Biochemist: The target is a phasin domain-containing protein from Desulfosarcina ovata, with this sequence: MEYSQMTKRVLDFQKMSFDNWYNAVTSLQNQAVSMMDTVLDQSRWLPDDGRKAIQRWIHLCEQEGGRFKTYVDDGFTGIEKYISESKTTAPTKTKTTE

The starting design is a 76-residue minibinder: GLSPSEASARRALRAALRILIVAQILRRRGAGRRNAVSEVKRRAREVMRAAGFSEDEIEEILSQAVRLVELIERNQ

Predicted complex (target, then binder):
Amino acid sequence: MEYSQMTKRVLDFQKMSFDNWYNAVTSLQNQAVSMMDTVLDQSRWLPDDGRKAIQRWIHLCEQEGGRFKTYVDDGFTGIEKYISESKTTAPTKTKTTE
Amino acid sequence: GLSPSEASARRALRAALRILIVAQILRRRGAGRRNAVSEVKRRAREVMRAAGFSEDEIEEILSQAVRLVELIERNQ
Repeated sequence: MEYSQMTKRVLDFQKMSFDNWYNAVTSLQNQAVSMMDTVLDQSRWLPDDGRKAIQRWIHLCEQEGGRFKTYVDDGFTGIEKYISESKTTAPTKTKTTE
Repeated sequence: GLSPSEASARRALRAALRILIVAQILRRRGAGRRNAVSEVKRRAREVMRAAGFSEDEIEEILSQAVRLVELIERNQ
């Protein structure tokens, strides 16, 4: 196994580990959100400002999670591209001498 | 007073808030944020005050959430 292939396999393992952690934390958030959605429908006793604050916070939590996931995914993609470009070694393969 | 179904809904809301706080602390710590606990607590306090929770209830919910985070992290 070449160094670049070994590095790629280590990177894939790290990506999978991140994905597993991200999915677990997201499942906790989704459970909480589902419970809140049910309760908020039944919550005439809540002040309107409180209901809106909870809903806004839920929205922000979901946006932040998605943005973080995208940021990390882009980081892994960039590392994979760097490794791939290093593996191809020289641009002369893609340059025509003419 | 709250009706029995409203009291049950309020208990469920407390539980849901606790879980959301736990998830937010874990996510921020996983992202390398040094001040994850204090940042999440500050936001959660503001939301819970707007929702009409007393200061005693707020501190109880926050304390329970932090203890759960510590339990989860200890078992990793």

Where do they meet?

Structural biologist: The binder's first two helices lie against a largely hydrophobic, helical surface, running from the target's Trp21 to Phe68 and including a loop around Trp45. All the structures and binding effects here are computed estimates that experiments would have to confirm.

Biochemist: Take the binder mutations Glu6→Tyr and Gln24→Leu, both in helix 1. Is predicted binding better, worse or the same?

Structural biologist: Far worse, so the starting design remains the incumbent. Tyr6 touches the target's Trp45, as Glu6 does. Leu24 lies against the target's Trp57 and Cys61 but cannot make Gln24's hydrogen bond to target Gln29. That loss may matter, though either mutation could be responsible.

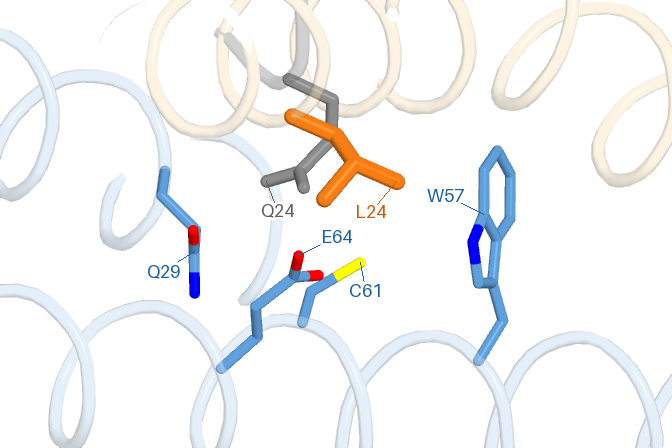
Gln24→Leu near target Gln29, Trp57 and Cys61, with the old side chain gray, the new one orange and target residues blue. The close-ups each come from a single predicted structure, whose polar contacts are dashed; some don't hold up in repeat predictions, and the text doesn't count them.

Biochemist: Would you label Ala12→Phe beneficial, detrimental or neutral?

Structural biologist: Beneficial in the prediction, and it becomes the incumbent. Ala12, in helix 1, hardly reaches the target's Met35 and Val39. The ring settles against Met35, while binder Leu13 gains contact with Val39 and binder Ile19 with Met35. It probably covers hydrophobic surface that alanine leaves exposed.

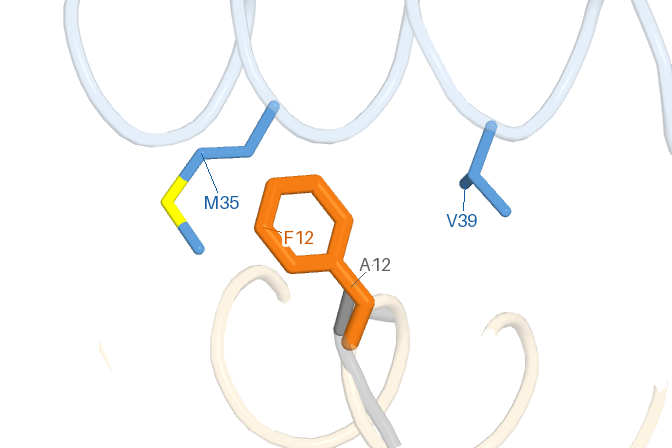
Ala12→Phe beside target Met35 and Val39.

Biochemist: What does Ala23→Phe do to modelled binding?

Structural biologist: It impairs it severely, and the incumbent stays. Ala23 in helix 1 sits against the target's Leu28 and Gln29. With phenylalanine, no reliable bound arrangement emerges, so I can only infer that the ring lacks room.

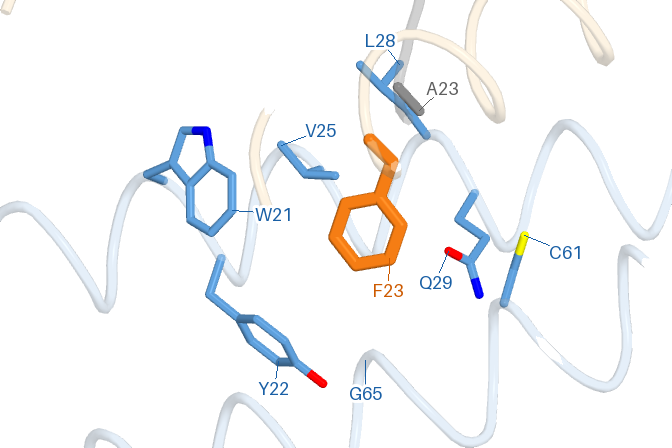
Ala23→Phe with target residues including Val25, Leu28 and Gln29.

Biochemist: True or false: Ala9→Ser with Arg43→Glu would outperform the incumbent.

Structural biologist: False, they are predicted to roughly tie, so neither mutation is kept. Ala9 in helix 1 grazes the target's Trp45, and serine hydrogen-bonds to it. In helix 2, Glu43 retains arginine's contact with target Trp57 and adds a hydrogen bond. The new bonds may merely replace bonds to water.

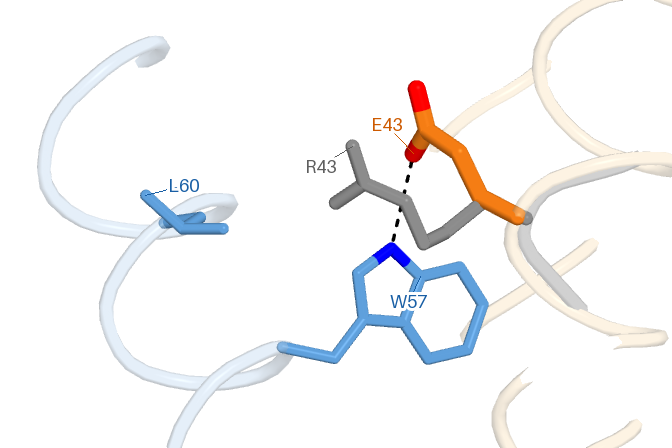
Arg43→Glu beside target Trp57 and Leu60.

Biochemist: Rate Glu6→Gln: helps, hurts or neutral?

Structural biologist: Neutral as computed, so it isn't adopted. Both side chains rest against the target's Trp45, suggesting that this contact doesn't need the charge.

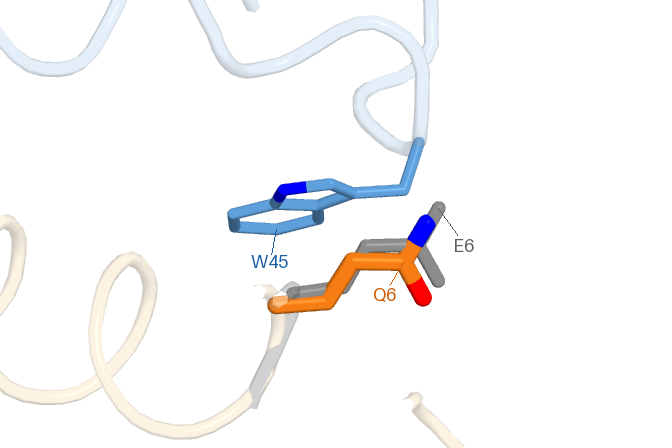
Glu6→Gln beside target Trp45.

Biochemist: Does Gln24→Lys with Arg27→Phe reduce predicted binding?

Structural biologist: Yes, greatly, and the incumbent stands. Lys24 gains a salt bridge to the target's Glu64, and Phe27, also in helix 1, reaches its aromatic Trp21, Tyr22 and Phe68. But the old residues' hydrogen bonds disappear: both to target Gln29, and Arg27's to Thr26 and the Cys61 backbone. The gains apparently don't compensate, though I can't divide the blame.

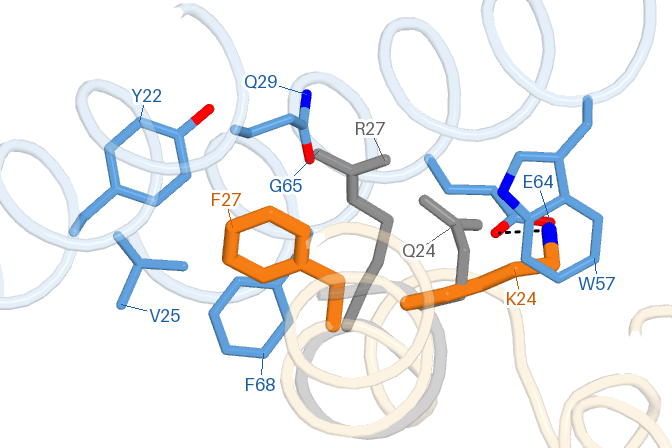
Gln24→Lys and Arg27→Phe near target Gln29, Glu64 and Phe68, with the old binder laid onto the new pose.

Biochemist: How does Ala16→Ser with Arg43→Glu compare with the incumbent?

Structural biologist: Predicted binding is worse, so both are dropped. Glu43 again hydrogen-bonds to target Trp57. Ser16 in helix 1 keeps alanine's contacts with the target's Met35 and Met36, while binder Leu13 loses target Val39. Since Glu43 appears in the earlier tie, I suspect the serine, whose hydroxyl is poorly suited to methionine neighbours.

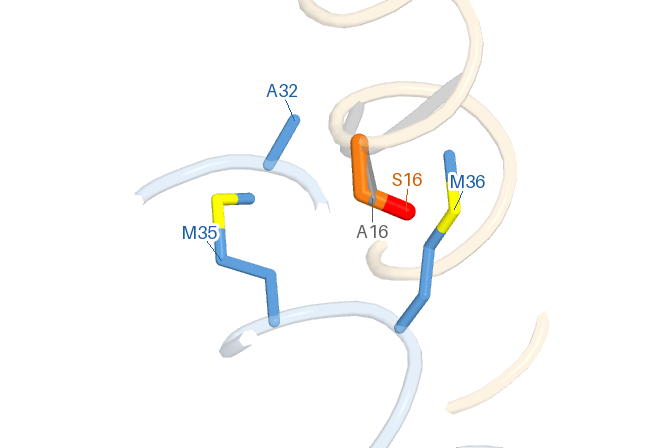
Ala16→Ser beside target Ala32, Met35 and Met36.

Biochemist: Which label fits Leu13→Ala?

Structural biologist: Strongly detrimental in the model, so leucine stays. From helix 1, Leu13 spans the target's Val39, Leu46 and Ile54, whereas alanine reaches only Val39. Shortening it probably leaves a hydrophobic hollow unfilled.

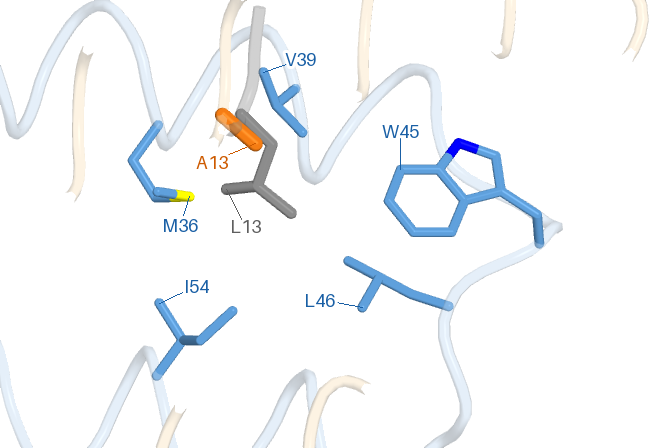
Leu13→Ala among target residues including Val39, Leu46 and Ile54.

Biochemist: Explain the effect of Leu20→Trp.

Structural biologist: It leaves expected binding about unchanged and isn't kept. Leu20, in helix 1, touches the target's Met36, Trp57 and Cys61. Tryptophan adds Gln29, Ala32, Val33 and Ile58. However, binder Leu17 loses target Met36, and binder Arg27 loses its hydrogen bond to Gln29, which may offset the gain.

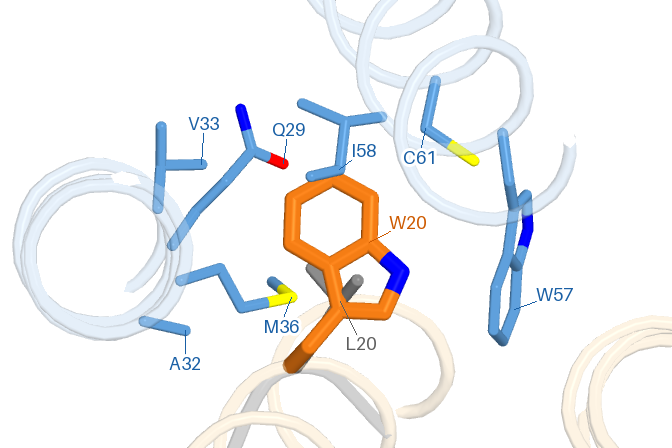
Leu20→Trp among target residues including Val33, Met36, Trp57 and Ile58.

Biochemist: True or false: Leu20→Phe with Arg43→Glu would beat the incumbent.

Structural biologist: True, by prediction, and both join Phe12 in the new incumbent. Phe20 reaches the same target residues as tryptophan, and Arg27 again loses its bond to Gln29, but binder Leu17 keeps Met36. Glu43 adds its hydrogen bond to target Trp57. The smaller ring may fill the space with less disturbance. Glu43's earlier pairings bring no gain, but without a candidate carrying Phe20 alone, the credit belongs to the pair.

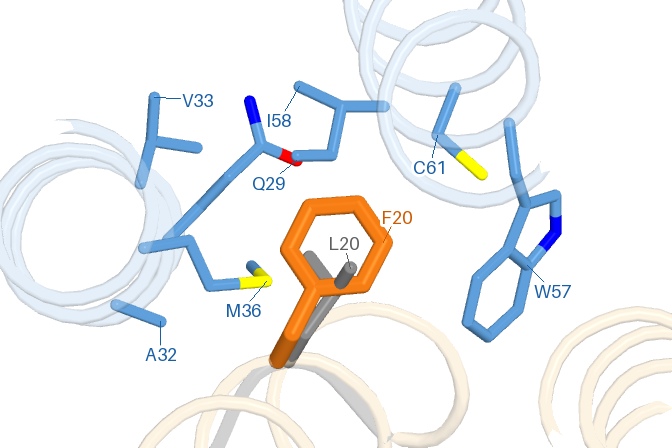
Leu20→Phe among target residues including Ala32, Met36, Trp57 and Cys61.

Biochemist: Do Ala9→Glu and Gly30→Ala together help, hurt or neither?

Structural biologist: Neither, as modelled, so the incumbent holds. Glu9 keeps alanine's contact with the target's Trp45 and hydrogen-bonds to it and to Ser43. Late in helix 1, Gly30 only brushes target Trp21, while alanine meets both Trp21 and Phe68. Possibly balancing this, binder Leu13 loses target Leu46, and binder Arg27 loses a salt bridge to target Glu64.

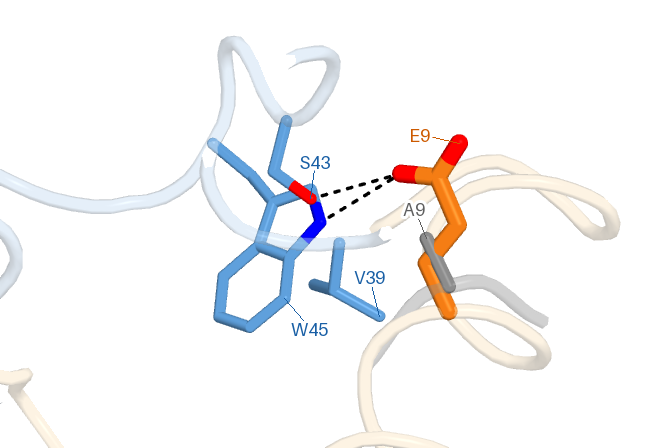
Ala9→Glu near target Val39, Ser43 and Trp45.

Biochemist: Does Ala9→Glu with Leu17→Phe weaken computed binding?

Structural biologist: No, it holds about level, and neither is adopted. Glu9 again bonds to the target's Trp45. In helix 1, Leu17 touches target Met36, and phenylalanine extends to Ile54 and Trp57. Yet binder Ile21 loses Trp57 and binder Leu13 loses target Leu46, so this looks like an exchange of contacts.

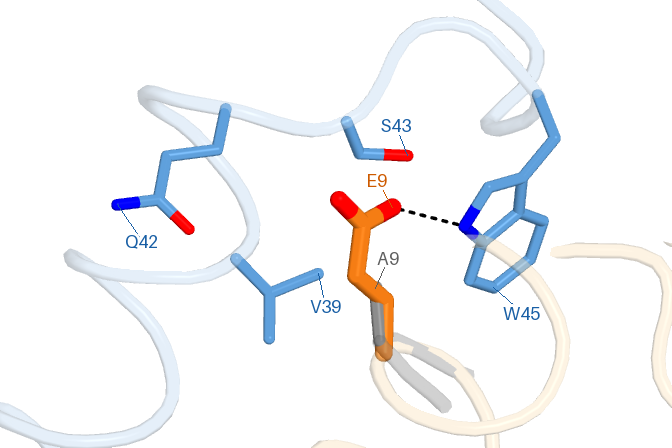
Ala9→Glu near target Gln42, Ser43 and Trp45.

Biochemist: Is Arg10→Lys better, worse or the same?

Structural biologist: About the same in the prediction, so arginine stays. Either long, positive side chain can lie from helix 1 against the target's Trp45, which seems not to distinguish them.

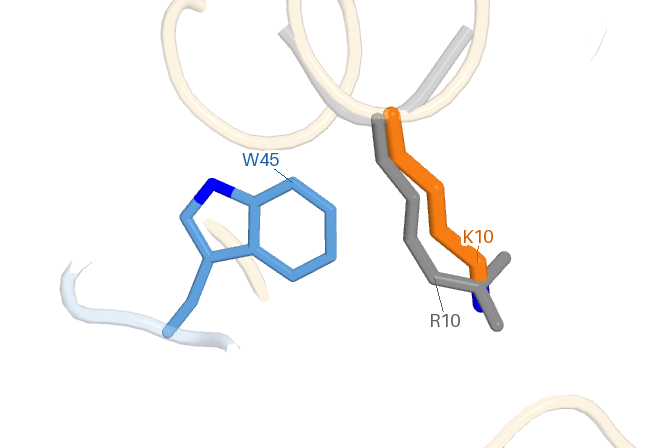
Arg10→Lys beside target Trp45.

Biochemist: How would you label Ala15→Glu with Leu17→Phe?

Structural biologist: Neutral by computation, with no change of incumbent. Helix 1 position 15 scarcely meets the target's Met35 with either residue, so its charge probably matters little. Phe17 again gains target Ile54 and Trp57 as binder Ile21 loses Trp57.

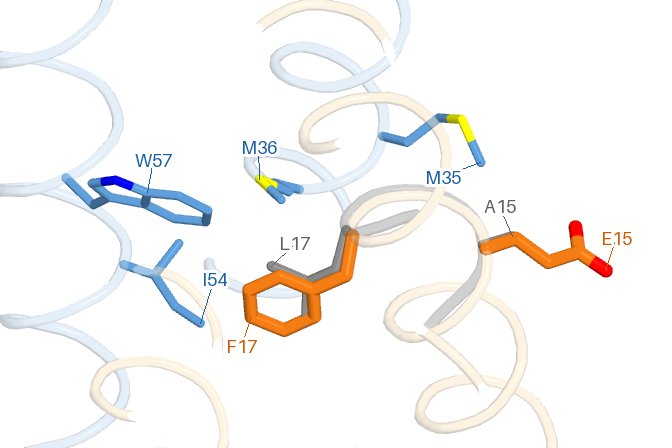
Ala15→Glu and Leu17→Phe near target Met35, Met36, Ile54 and Trp57.

Biochemist: What do Ala16→Gly and Leu17→Phe do together?

Structural biologist: They sharply impair predicted binding and are discarded. The binder adopts a different pose. Gly16 leaves the target's Met35 and Met36 and only skims Gln29 and Cys61, while Phe17 finds no consistent partner. Glycine removes a methyl group and tends to loosen helices, which might matter beside a bulkier neighbour, but that is an inference.

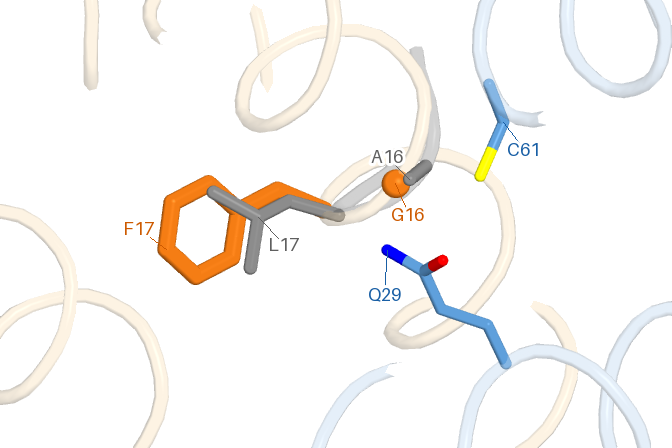
Ala16→Gly and Leu17→Phe with target Gln29 and Cys61, the old binder laid onto the new pose.

Biochemist: True or false: Ala16→Gly with Arg27→Leu would outperform the incumbent.

Structural biologist: False, the model has them about even, so the incumbent remains. Gly16 retains only faint contact with the target's methionines. Leu27 trades arginine's salt bridge to target Glu64 and contact with Gly65 for nonpolar contacts with Tyr22 and Val25. So glycine can be tolerated, and the previous loss probably depends on the combination. Arg27 is replaceable here too, which casts more suspicion on the change at Gln24 in the Lys24 and Phe27 candidate.

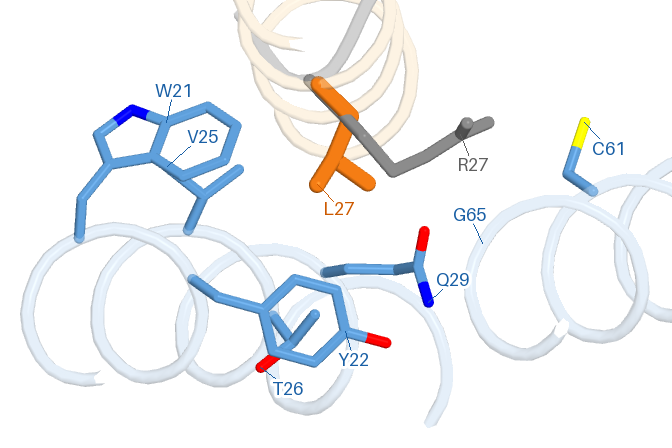
Arg27→Leu with target residues including Tyr22, Val25 and Gly65.

Biochemist: How do you rate Ile19→Leu?

Structural biologist: Neutral for predicted affinity, so isoleucine stays. Both helix 1 side chains touch the target's Leu28 and Ala32, and leucine swaps Met35 for Gln31. Similar hydrophobic bulk appears to serve equally well.

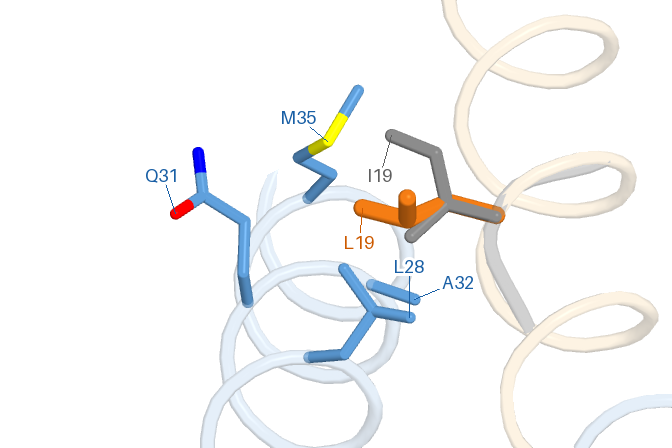
Ile19→Leu near target Leu28, Gln31, Ala32 and Met35.

Biochemist: Does Arg10→Lys with Leu17→Phe reduce binding?

Structural biologist: No, expected binding holds, and neither is kept. Lys10 preserves the contact with target Trp45. Phe17 gains the target's Ile54 and Trp57, but binder Leu13 loses Met36 and Ile54, and binder Ile21 loses Trp57. The ring seems to take over surface its neighbours already cover.

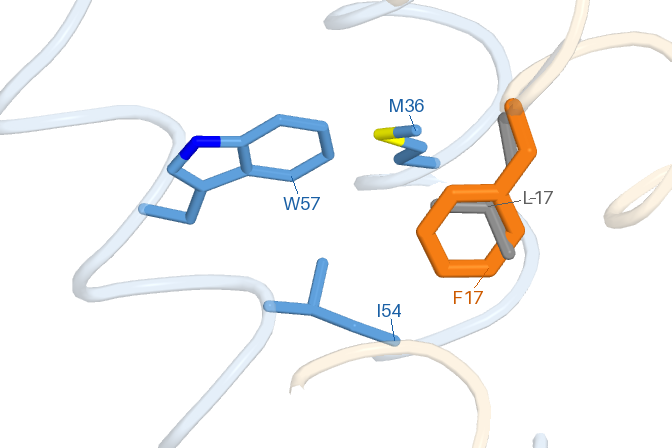
Leu17→Phe beside target Met36, Ile54 and Trp57.

Biochemist: Which design is best overall?

Structural biologist: The one carrying Ala12→Phe, Leu20→Phe and Arg43→Glu. It is predicted to bind far better than the starting design, with a confidently modelled interface. Its sequence is: GLSPSEASARRFLRAALRIFIVAQILRRRGAGRRNAVSEVKREAREVMRAAGFSEDEIEEILSQAVRLVELIERNQ

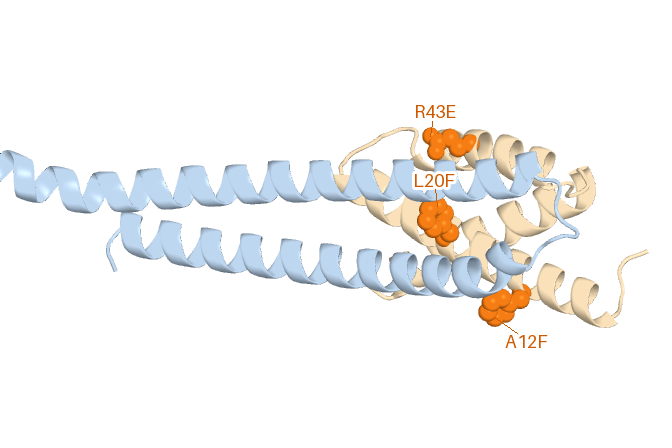
The whole final complex, with the target pale blue, the binder pale orange and side chains that differ from the start as orange spheres.

Biochemist: What does this target want from a binder?

Structural biologist: The predictions favor a hydrophobic face on helix 1, with bulk where there is room. That means phenylalanine at binder position 12 against target Met35, and leucine at 13 reaching target Val39, Leu46 and Ile54. They favor phenylalanine at 20, between target Met36 and Trp57, together with glutamate at 43 bonding to Trp57. Aliphatic residues suffice at 17 and 19, and alanine is the safest choice at 16 and 23. Gln24 is worth keeping for its bond to target Gln29, although both candidates that replace it carry a second mutation.

They argue against shortening Leu13, putting a ring at 23, using serine at 16, or pairing Gly16 with Phe17. Conservative swaps and added hydrogen bonds around target Trp45 bring no clear predicted gain, and neither does bulk that merely takes over a neighbour's contacts.